Interviewer: The target is YqjI, a transcriptional regulator from Bacillota, or possibly one domain of it.

Its sequence is: MKIQENLKRGMTELLILHLLKEDDMYGYQLTQELEKRSEGLFILKEGTMYPSLYRLIDKGMISDRKELIGKRRVRVYYHIEQAGIEYLDAIYGEYLSITEGIHKILNYTGE

The starting binder is a nanobody: QLQLVESGGGLVQAGGSLRLSCTASGSTTFMGWFRQGPGKEREFVAVIDVSDGSTYYVDSVKGRFTISRDNAKNTLYLQMNSLKSEDTAVYYCAAEASSPPGVMYWGKGTRVTVSS

This is the structural model for those sequences.
Amino acid sequence: MKIQENLKRGMTELLILHLLKEDDMYGYQLTQELEKRSEGLFILKEGTMYPSLYRLIDKGMISDRKELIGKRRVRVYYHIEQAGIEYLDAIYGEYLSITEGIHKILNYTGE
Amino acid sequence: QLQLVESGGGLVQAGGSLRLSCTASGSTTFMGWFRQGPGKEREFVAVIDVSDGSTYYVDSVKGRFTISRDNAKNTLYLQMNSLKSEDTAVYYCAAEASSPPGVMYWGKGTRVTVSS
């Protein structure tokens, strides 16, 4: 496991919920938006996103809907639920608080 | 076009074990097991990250089922232990192919019947 991947893992749910607050998306769209908006700094590895998506579905934070494209072939769109919007606001607040704390530690001068 | 071949279903007594297998014909970005019980909607059972092996299970199977993958063979497994009558369902392998992106494929399913 690379250091870079450990740091990214904690943020995946936050970023997924943020994107879905703007529009329903399917899995590939989510990965493309993360890469595009981060200018290449946030690239999800193949398959990394799906455990997070199913965790969010299990918690009731998002739902899915299937769009049939052929025999046993579907496109799965994800949709943020009200509980997911509330969760997003909460974890973003915690992220800001933790980030501020980390910054104070790293820049500590004793003053 | 991605093809998925499932095997391992059958009739088993409560408390018993079964192992399901699913072989994919090509490269995948996602693999998982889903099931559909009598009169119920299809639900997820377990998923696995193809790249680092991390997993997520529905609560009702945690501690009893183990998902794993053989990357060299493109084969997904589901070890099912301590089976209960509630586990009776058709089990489906699902996978997202690398091309075309964003399309999920399902197999034909394999039946698991747990008798009391």
């Amino acid at each position: 496991m690379k250091i870079q991947e450990n740091l990214k893992r904690g943020m995946t749910e936050l970023l997924i919920l943020h994107l879905l607050k703007e529009d329903d998306m399917y899995g590939y769209q989510l990965t493309q938006e993360l890469e595009k908006r981060s200018e290449g700094l946030f690239i999800l590895k193949e398959g990394t996103m799906y455990p997070s998506l199913y965790r969010l579905i299990d918690k009731g934070m998002i739902s899915d809907r299937k769009e049939l494209i052929g025999k046993r072939r579907v496109r799965v769109y994800y949709h943020i639920e009200q509980a997911g919007i509330e969760y997003l606001d909460a974890i973003y607040g915690e992220y800001l608080s933790i980030t501020e704390g980390i910054h104070k530690i790293l820049n500590y001068t004793g003053e | 076009q991605l093809q998925l071949v499932e095997s391992g279903g059958g009739l088993v007594q409560a408390g018993g074990s079964l192992r399901l297998s699913c072989t994919a014909s090509g490269s995948t970005t996602f693999m998982g097991w889903f099931r559909q019980g009598p009169g119920k909607e299809r639900e997820f059972v377990a998923v696995i990250d193809v790249s680092d092996g991390s997993t997520y299970y529905v609560d009702s199977v945690k501690g009893r089922f183990t998902i794993s993958r053989d990357n060299a063979k493109n084969t997904l497994y589901l070890q099912m232990n301590s089976l209960k009558s509630e586990d009776t369902a058709v089990y489906y392998c699902a996978a997202e192919a690398s091309s075309p992106p964003g399309v999920m494929y399902w197999g034909k399913g394999t039946r698991v019947t747990v008798s009391s």

Where does it sit?

Designer: Across a helical surface that includes target Y50, P51 and Y54, and along the target's loop and strand from R72 to V76. All structures and outcomes here are computed, not measured. Numbering is sequential along each chain, with no antibody scheme.

Interviewer: What does T29S do, in the binder's CDR1 loop?

Designer: Predicted affinity is about the same. Threonine rests against target E46, while serine only grazes target G47. That packing seems dispensable, but the variant offers no advantage, so T29 stays.

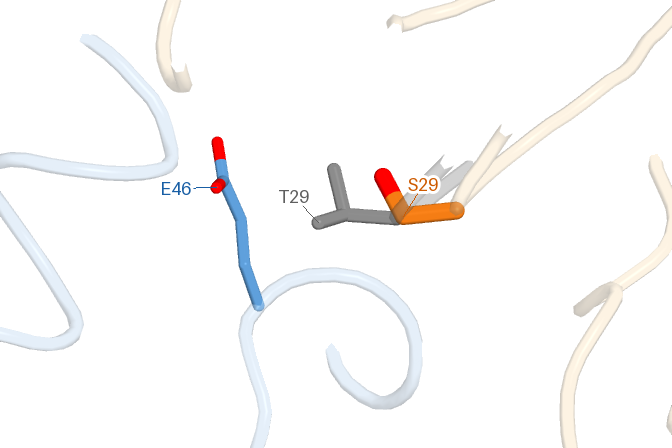
T29S beside target E46, with the old side chain gray, the new one orange and target residues blue. Throughout, dashed lines are the polar contacts of just the one model drawn; some don't hold up in repeat predictions, and the text doesn't count them.

Interviewer: And Y56F, at the end of CDR2?

Designer: Predicted affinity is lower. Tyrosine lies against target P51, Y54, R55 and D58, and hydrogen-bonds to D58. Phenylalanine lacks the hydroxyl, which may be the reason, although this variant has no reliable pose to inspect.

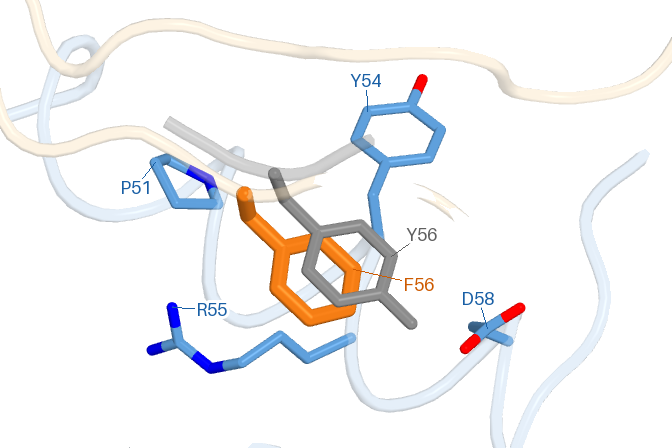
Y56F with target P51, Y54, R55 and D58.

Interviewer: What about M104W, in CDR3?

Designer: It also lowers predicted affinity. Methionine touches target V76 while its backbone pairs with that of target V74. A bulky tryptophan might disturb this pairing, but the variant's placement is uncertain.

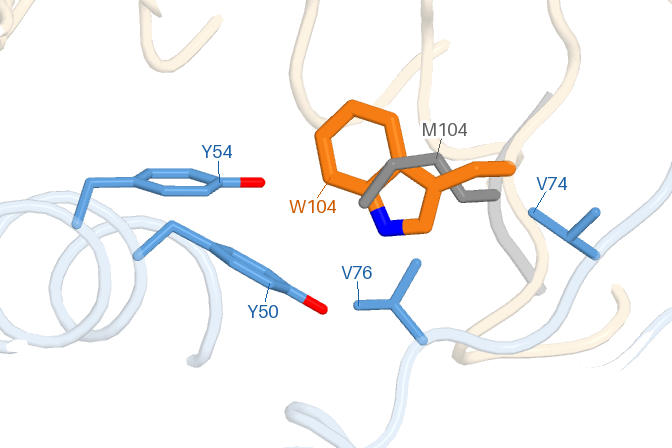
M104W with target Y50, Y54, V74 and V76.

Interviewer: How does E96I fare, early in CDR3?

Designer: Predicted affinity is much higher, making this the best design so far. Glutamate hydrogen-bonds to target Y50 and packs against it; isoleucine keeps just the packing. A nonpolar side chain probably avoids the cost of burying a charge beside that ring. Elsewhere, the backbone of binder G102 gains a hydrogen bond to target E46, while binder D49 loses one to target T48.

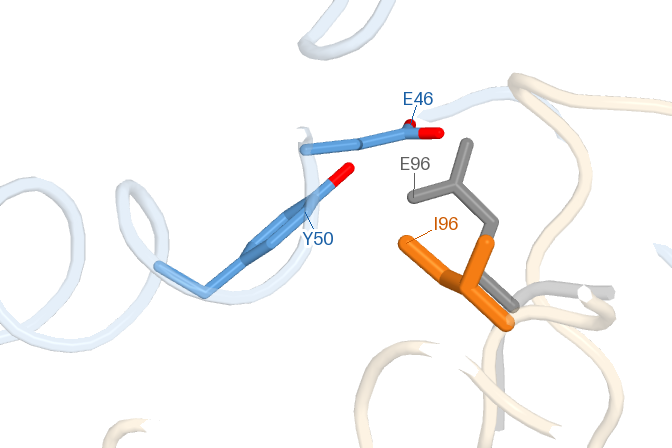
E96I with target E46 and Y50.

Interviewer: With I96 in place, what does G102R do?

Designer: It gives much lower predicted affinity. This CDR3 glycine bonds to target E46 through its backbone. There may be no room for arginine, or the loop may need glycine's flexibility; without a dependable pose, both are guesses.

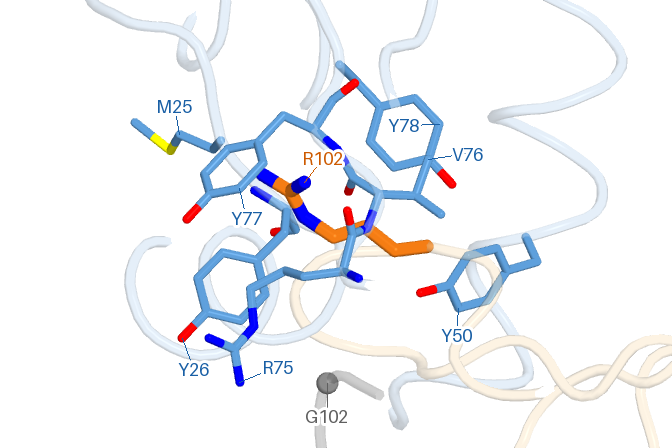
G102R laid onto the earlier design's pose, with target residues including Y26, Y50 and R75.

Interviewer: And P100D, in the same loop?

Designer: Predicted affinity is higher, and the mutation is kept. Proline has no consistent contact with the target, whereas aspartate forms a salt bridge with target R73. Either the charge pairing or relief from proline's backbone constraint could contribute.

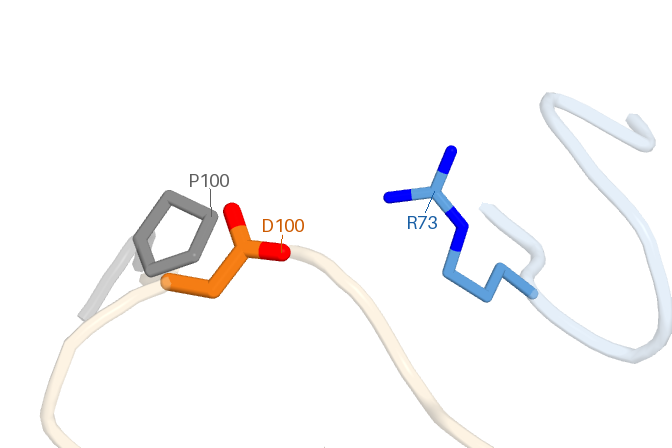
P100D with target R73.

Interviewer: Back in CDR1, what happens with F30N?

Designer: The variant has lower predicted affinity. Phenylalanine nestles against target Y50 and Y54, while asparagine only brushes target E46, G47 and Y50. A small amide appears to be a poor substitute for a ring covering those tyrosines.

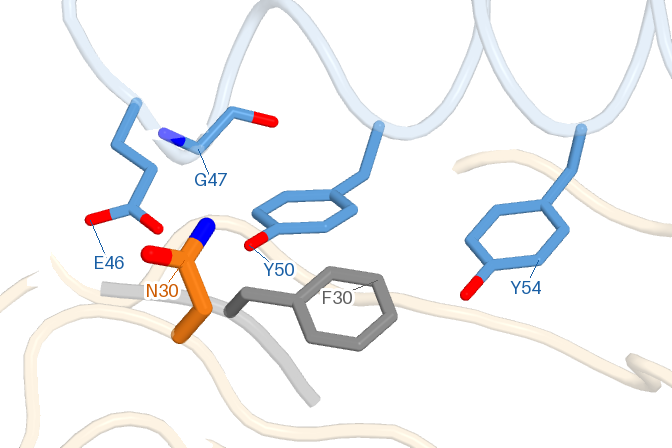
F30N with target E46, G47, Y50 and Y54.

Interviewer: What does Y56D do?

Designer: Predicted affinity comes out lower. Aspartate still touches target P51 and forms a salt bridge with target R55, but gives up tyrosine's contacts with target Y54 and D58. The charge pair apparently cannot replace the broad packing and the hydrogen bond.

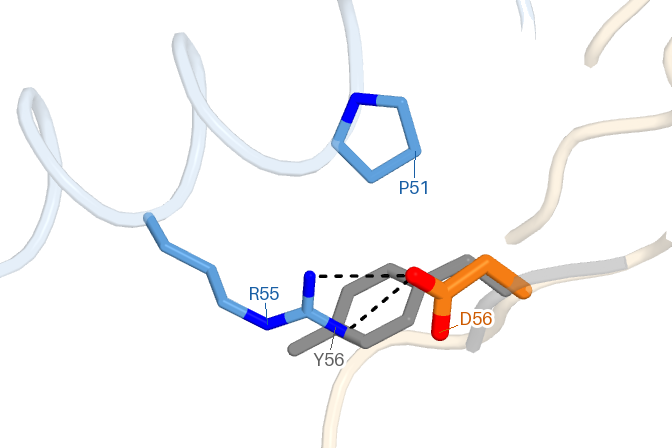
Y56D with target P51 and R55, the old binder laid onto the new pose.

Interviewer: And Y105T, at the end of CDR3?

Designer: There is little change in predicted affinity, so Y105 stays. Tyrosine leans on target R73, and threonine scarcely reaches target R72 and R73. This ring seems to contribute little.

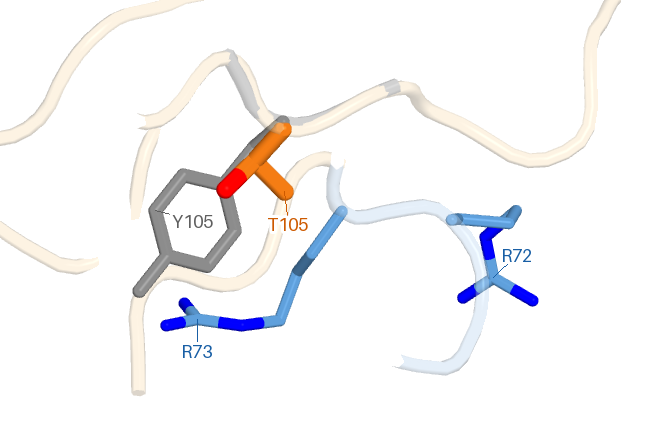
Y105T with target R72 and R73.

Interviewer: What about V103E, nearby?

Designer: Predicted affinity is lower. Valine sits against target I69 and R73. Glutamate keeps the I69 contact and forms salt bridges with target R73 and R75. Those may not repay the cost of stripping water from a carboxylate and losing valine's compact fit.

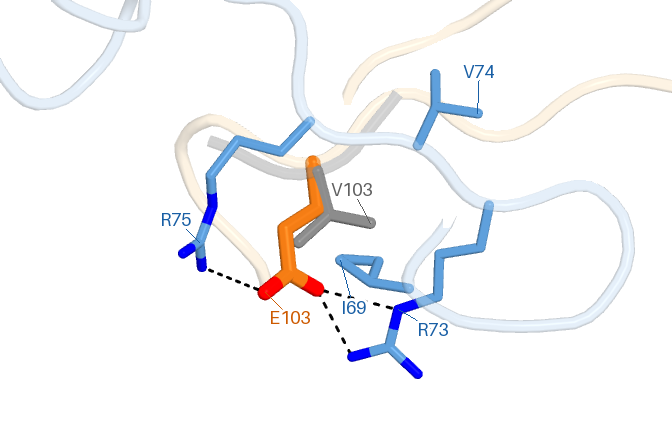
V103E with target I69, R73, V74 and R75.

Interviewer: How does S54W fare, in CDR2?

Designer: Predicted affinity is essentially unchanged. Serine lightly touches target P51, while tryptophan reaches target R9. Binder F30 also loses its contact with target Y54, possibly offsetting any gain. The serine stays.

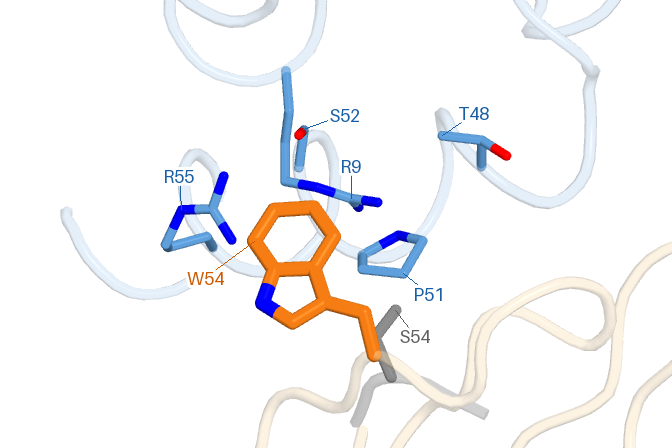
S54W with target R9, T48, P51, S52 and R55.

Interviewer: And D49S, in that loop too?

Designer: Predicted affinity is higher, so S49 joins I96 and D100 in the best design so far. Aspartate rests on target T48; serine hydrogen-bonds to the backbone of target G47 and touches target P51. A small, neutral hydroxyl group plausibly fits more easily against this helix.

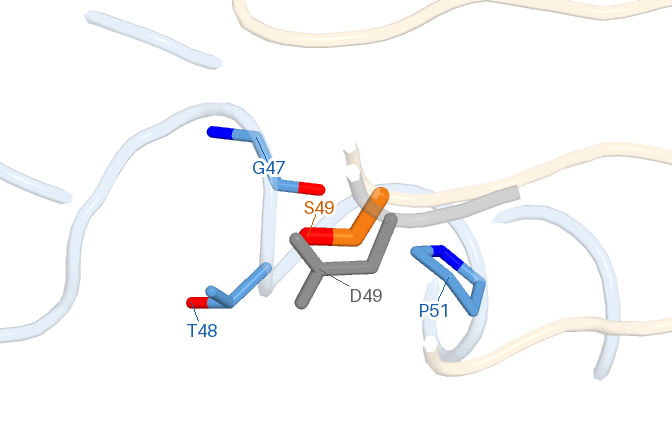
D49S with target G47, T48 and P51.

Interviewer: What does Y56D do now that S49 is present?

Designer: Again, predicted affinity is lower. Aspartate contacts target P51 and R55, with both a salt bridge to R55 and a hydrogen bond to its backbone, but loses target Y54 and D58. Together with Y56F, this suggests that tyrosine's reach to D58 matters.

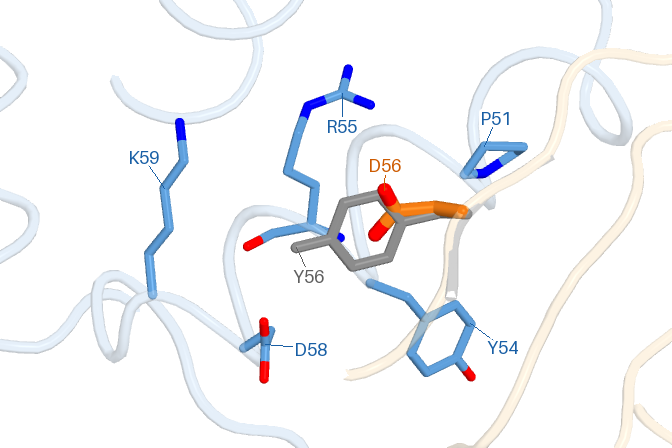
Y56D with target P51, Y54, R55, D58 and K59.

Interviewer: What about D100R?

Designer: Predicted affinity holds about level, and D100 stays. The salt bridge with target R73 gives way to two neighboring positive charges, so the contacts don't explain the result. It suggests that the gain from P100D owes more to removing proline than to pairing charges.

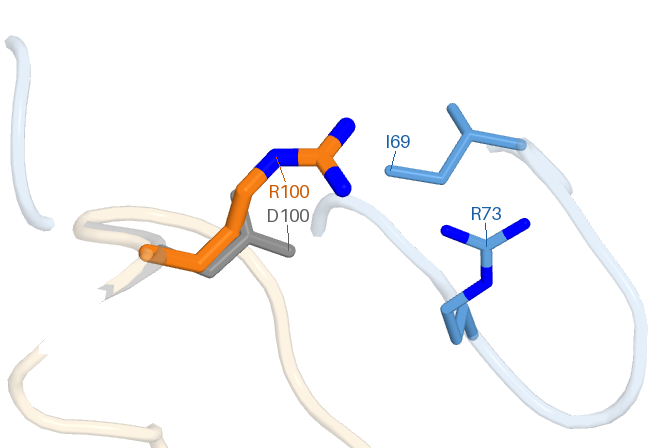
D100R with target I69 and R73.

Interviewer: And D52E, in CDR2?

Designer: It leaves predicted affinity much the same and is not kept. Both acids rest against target T48, and the extra methylene seems to make little difference.

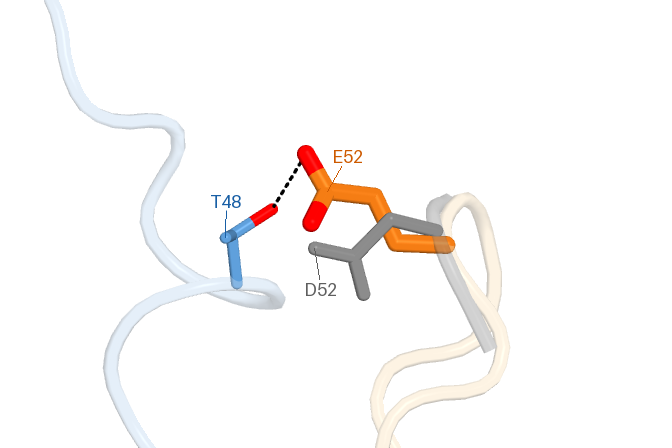
D52E with target T48.

Interviewer: What happens with V103F?

Designer: Predicted affinity is far lower. Phenylalanine retains valine's contacts with target I69 and R73 and adds R75, but binder W106 loses a backbone hydrogen bond to target R72. The ring may push the neighboring backbone out of position. Like V103E, this points to a preference for a compact nonpolar residue.

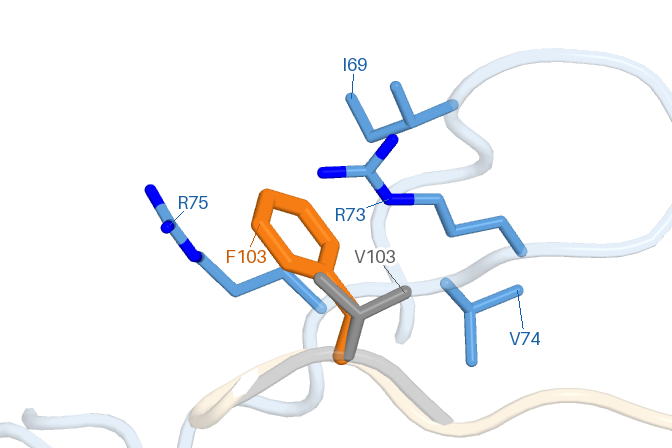
V103F with target I69, R73, V74 and R75.

Interviewer: And S49F?

Designer: That variant's predicted affinity is much lower. Phenylalanine trades serine's hydrogen bond to target G47 for packing against target Y50, P51 and Y54. Binder F44, V47 and Y56 lose their contacts with target D58, P51 and Y54, respectively, so the ring probably crowds an already occupied surface.

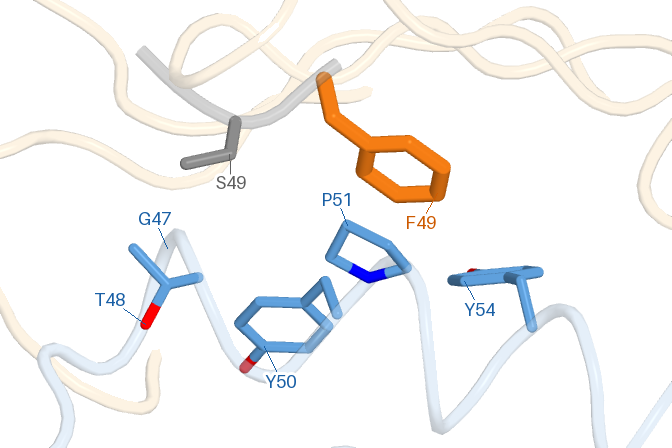
S49F with target G47, T48, Y50, P51 and Y54.

Interviewer: Which design is best overall?

Designer: The one carrying D49S+E96I+P100D. Its predicted affinity is much higher than the starting design's, and its interface is modelled with confidence.

Its sequence is: QLQLVESGGGLVQAGGSLRLSCTASGSTTFMGWFRQGPGKEREFVAVISVSDGSTYYVDSVKGRFTISRDNAKNTLYLQMNSLKSEDTAVYYCAAIASSDPGVMYWGKGTRVTVSS

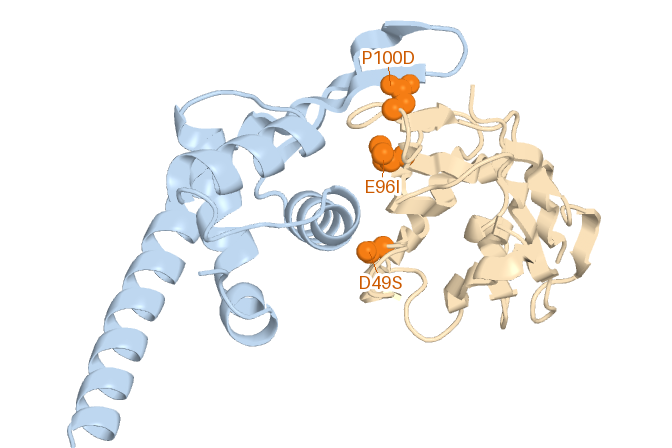
The final complex, with the target pale blue, the binder pale orange and the side chains of D49S+E96I+P100D as orange spheres.

Interviewer: What does this target want from a binder?

Designer: On the helical surface, the predictions favor nonpolar cover for target Y50, P51 and Y54: an aliphatic residue at binder position 96 and an aromatic one at 30, alongside the untested F34, F44 and V47. They also favor tyrosine at binder position 56, bonding to target D58, and a small, neutral hydrogen-bond donor at binder position 49.

Along the strand, they favor preserving the backbone pairing of binder M104 and W106 with target V74 and R72, with glycine at binder position 102 and a compact valine at 103. Binder position 100 accepts either charge and seems better without proline, while 29, 52, 54 and 105 tolerate the mutations tried.

The predictions argue against added bulk at binder positions 49 and 102 through 104, and against acids at 49, 56, 96 and 103. Although the site is rich in arginines, close fit and intact backbone bonds appear to count for more than extra salt bridges.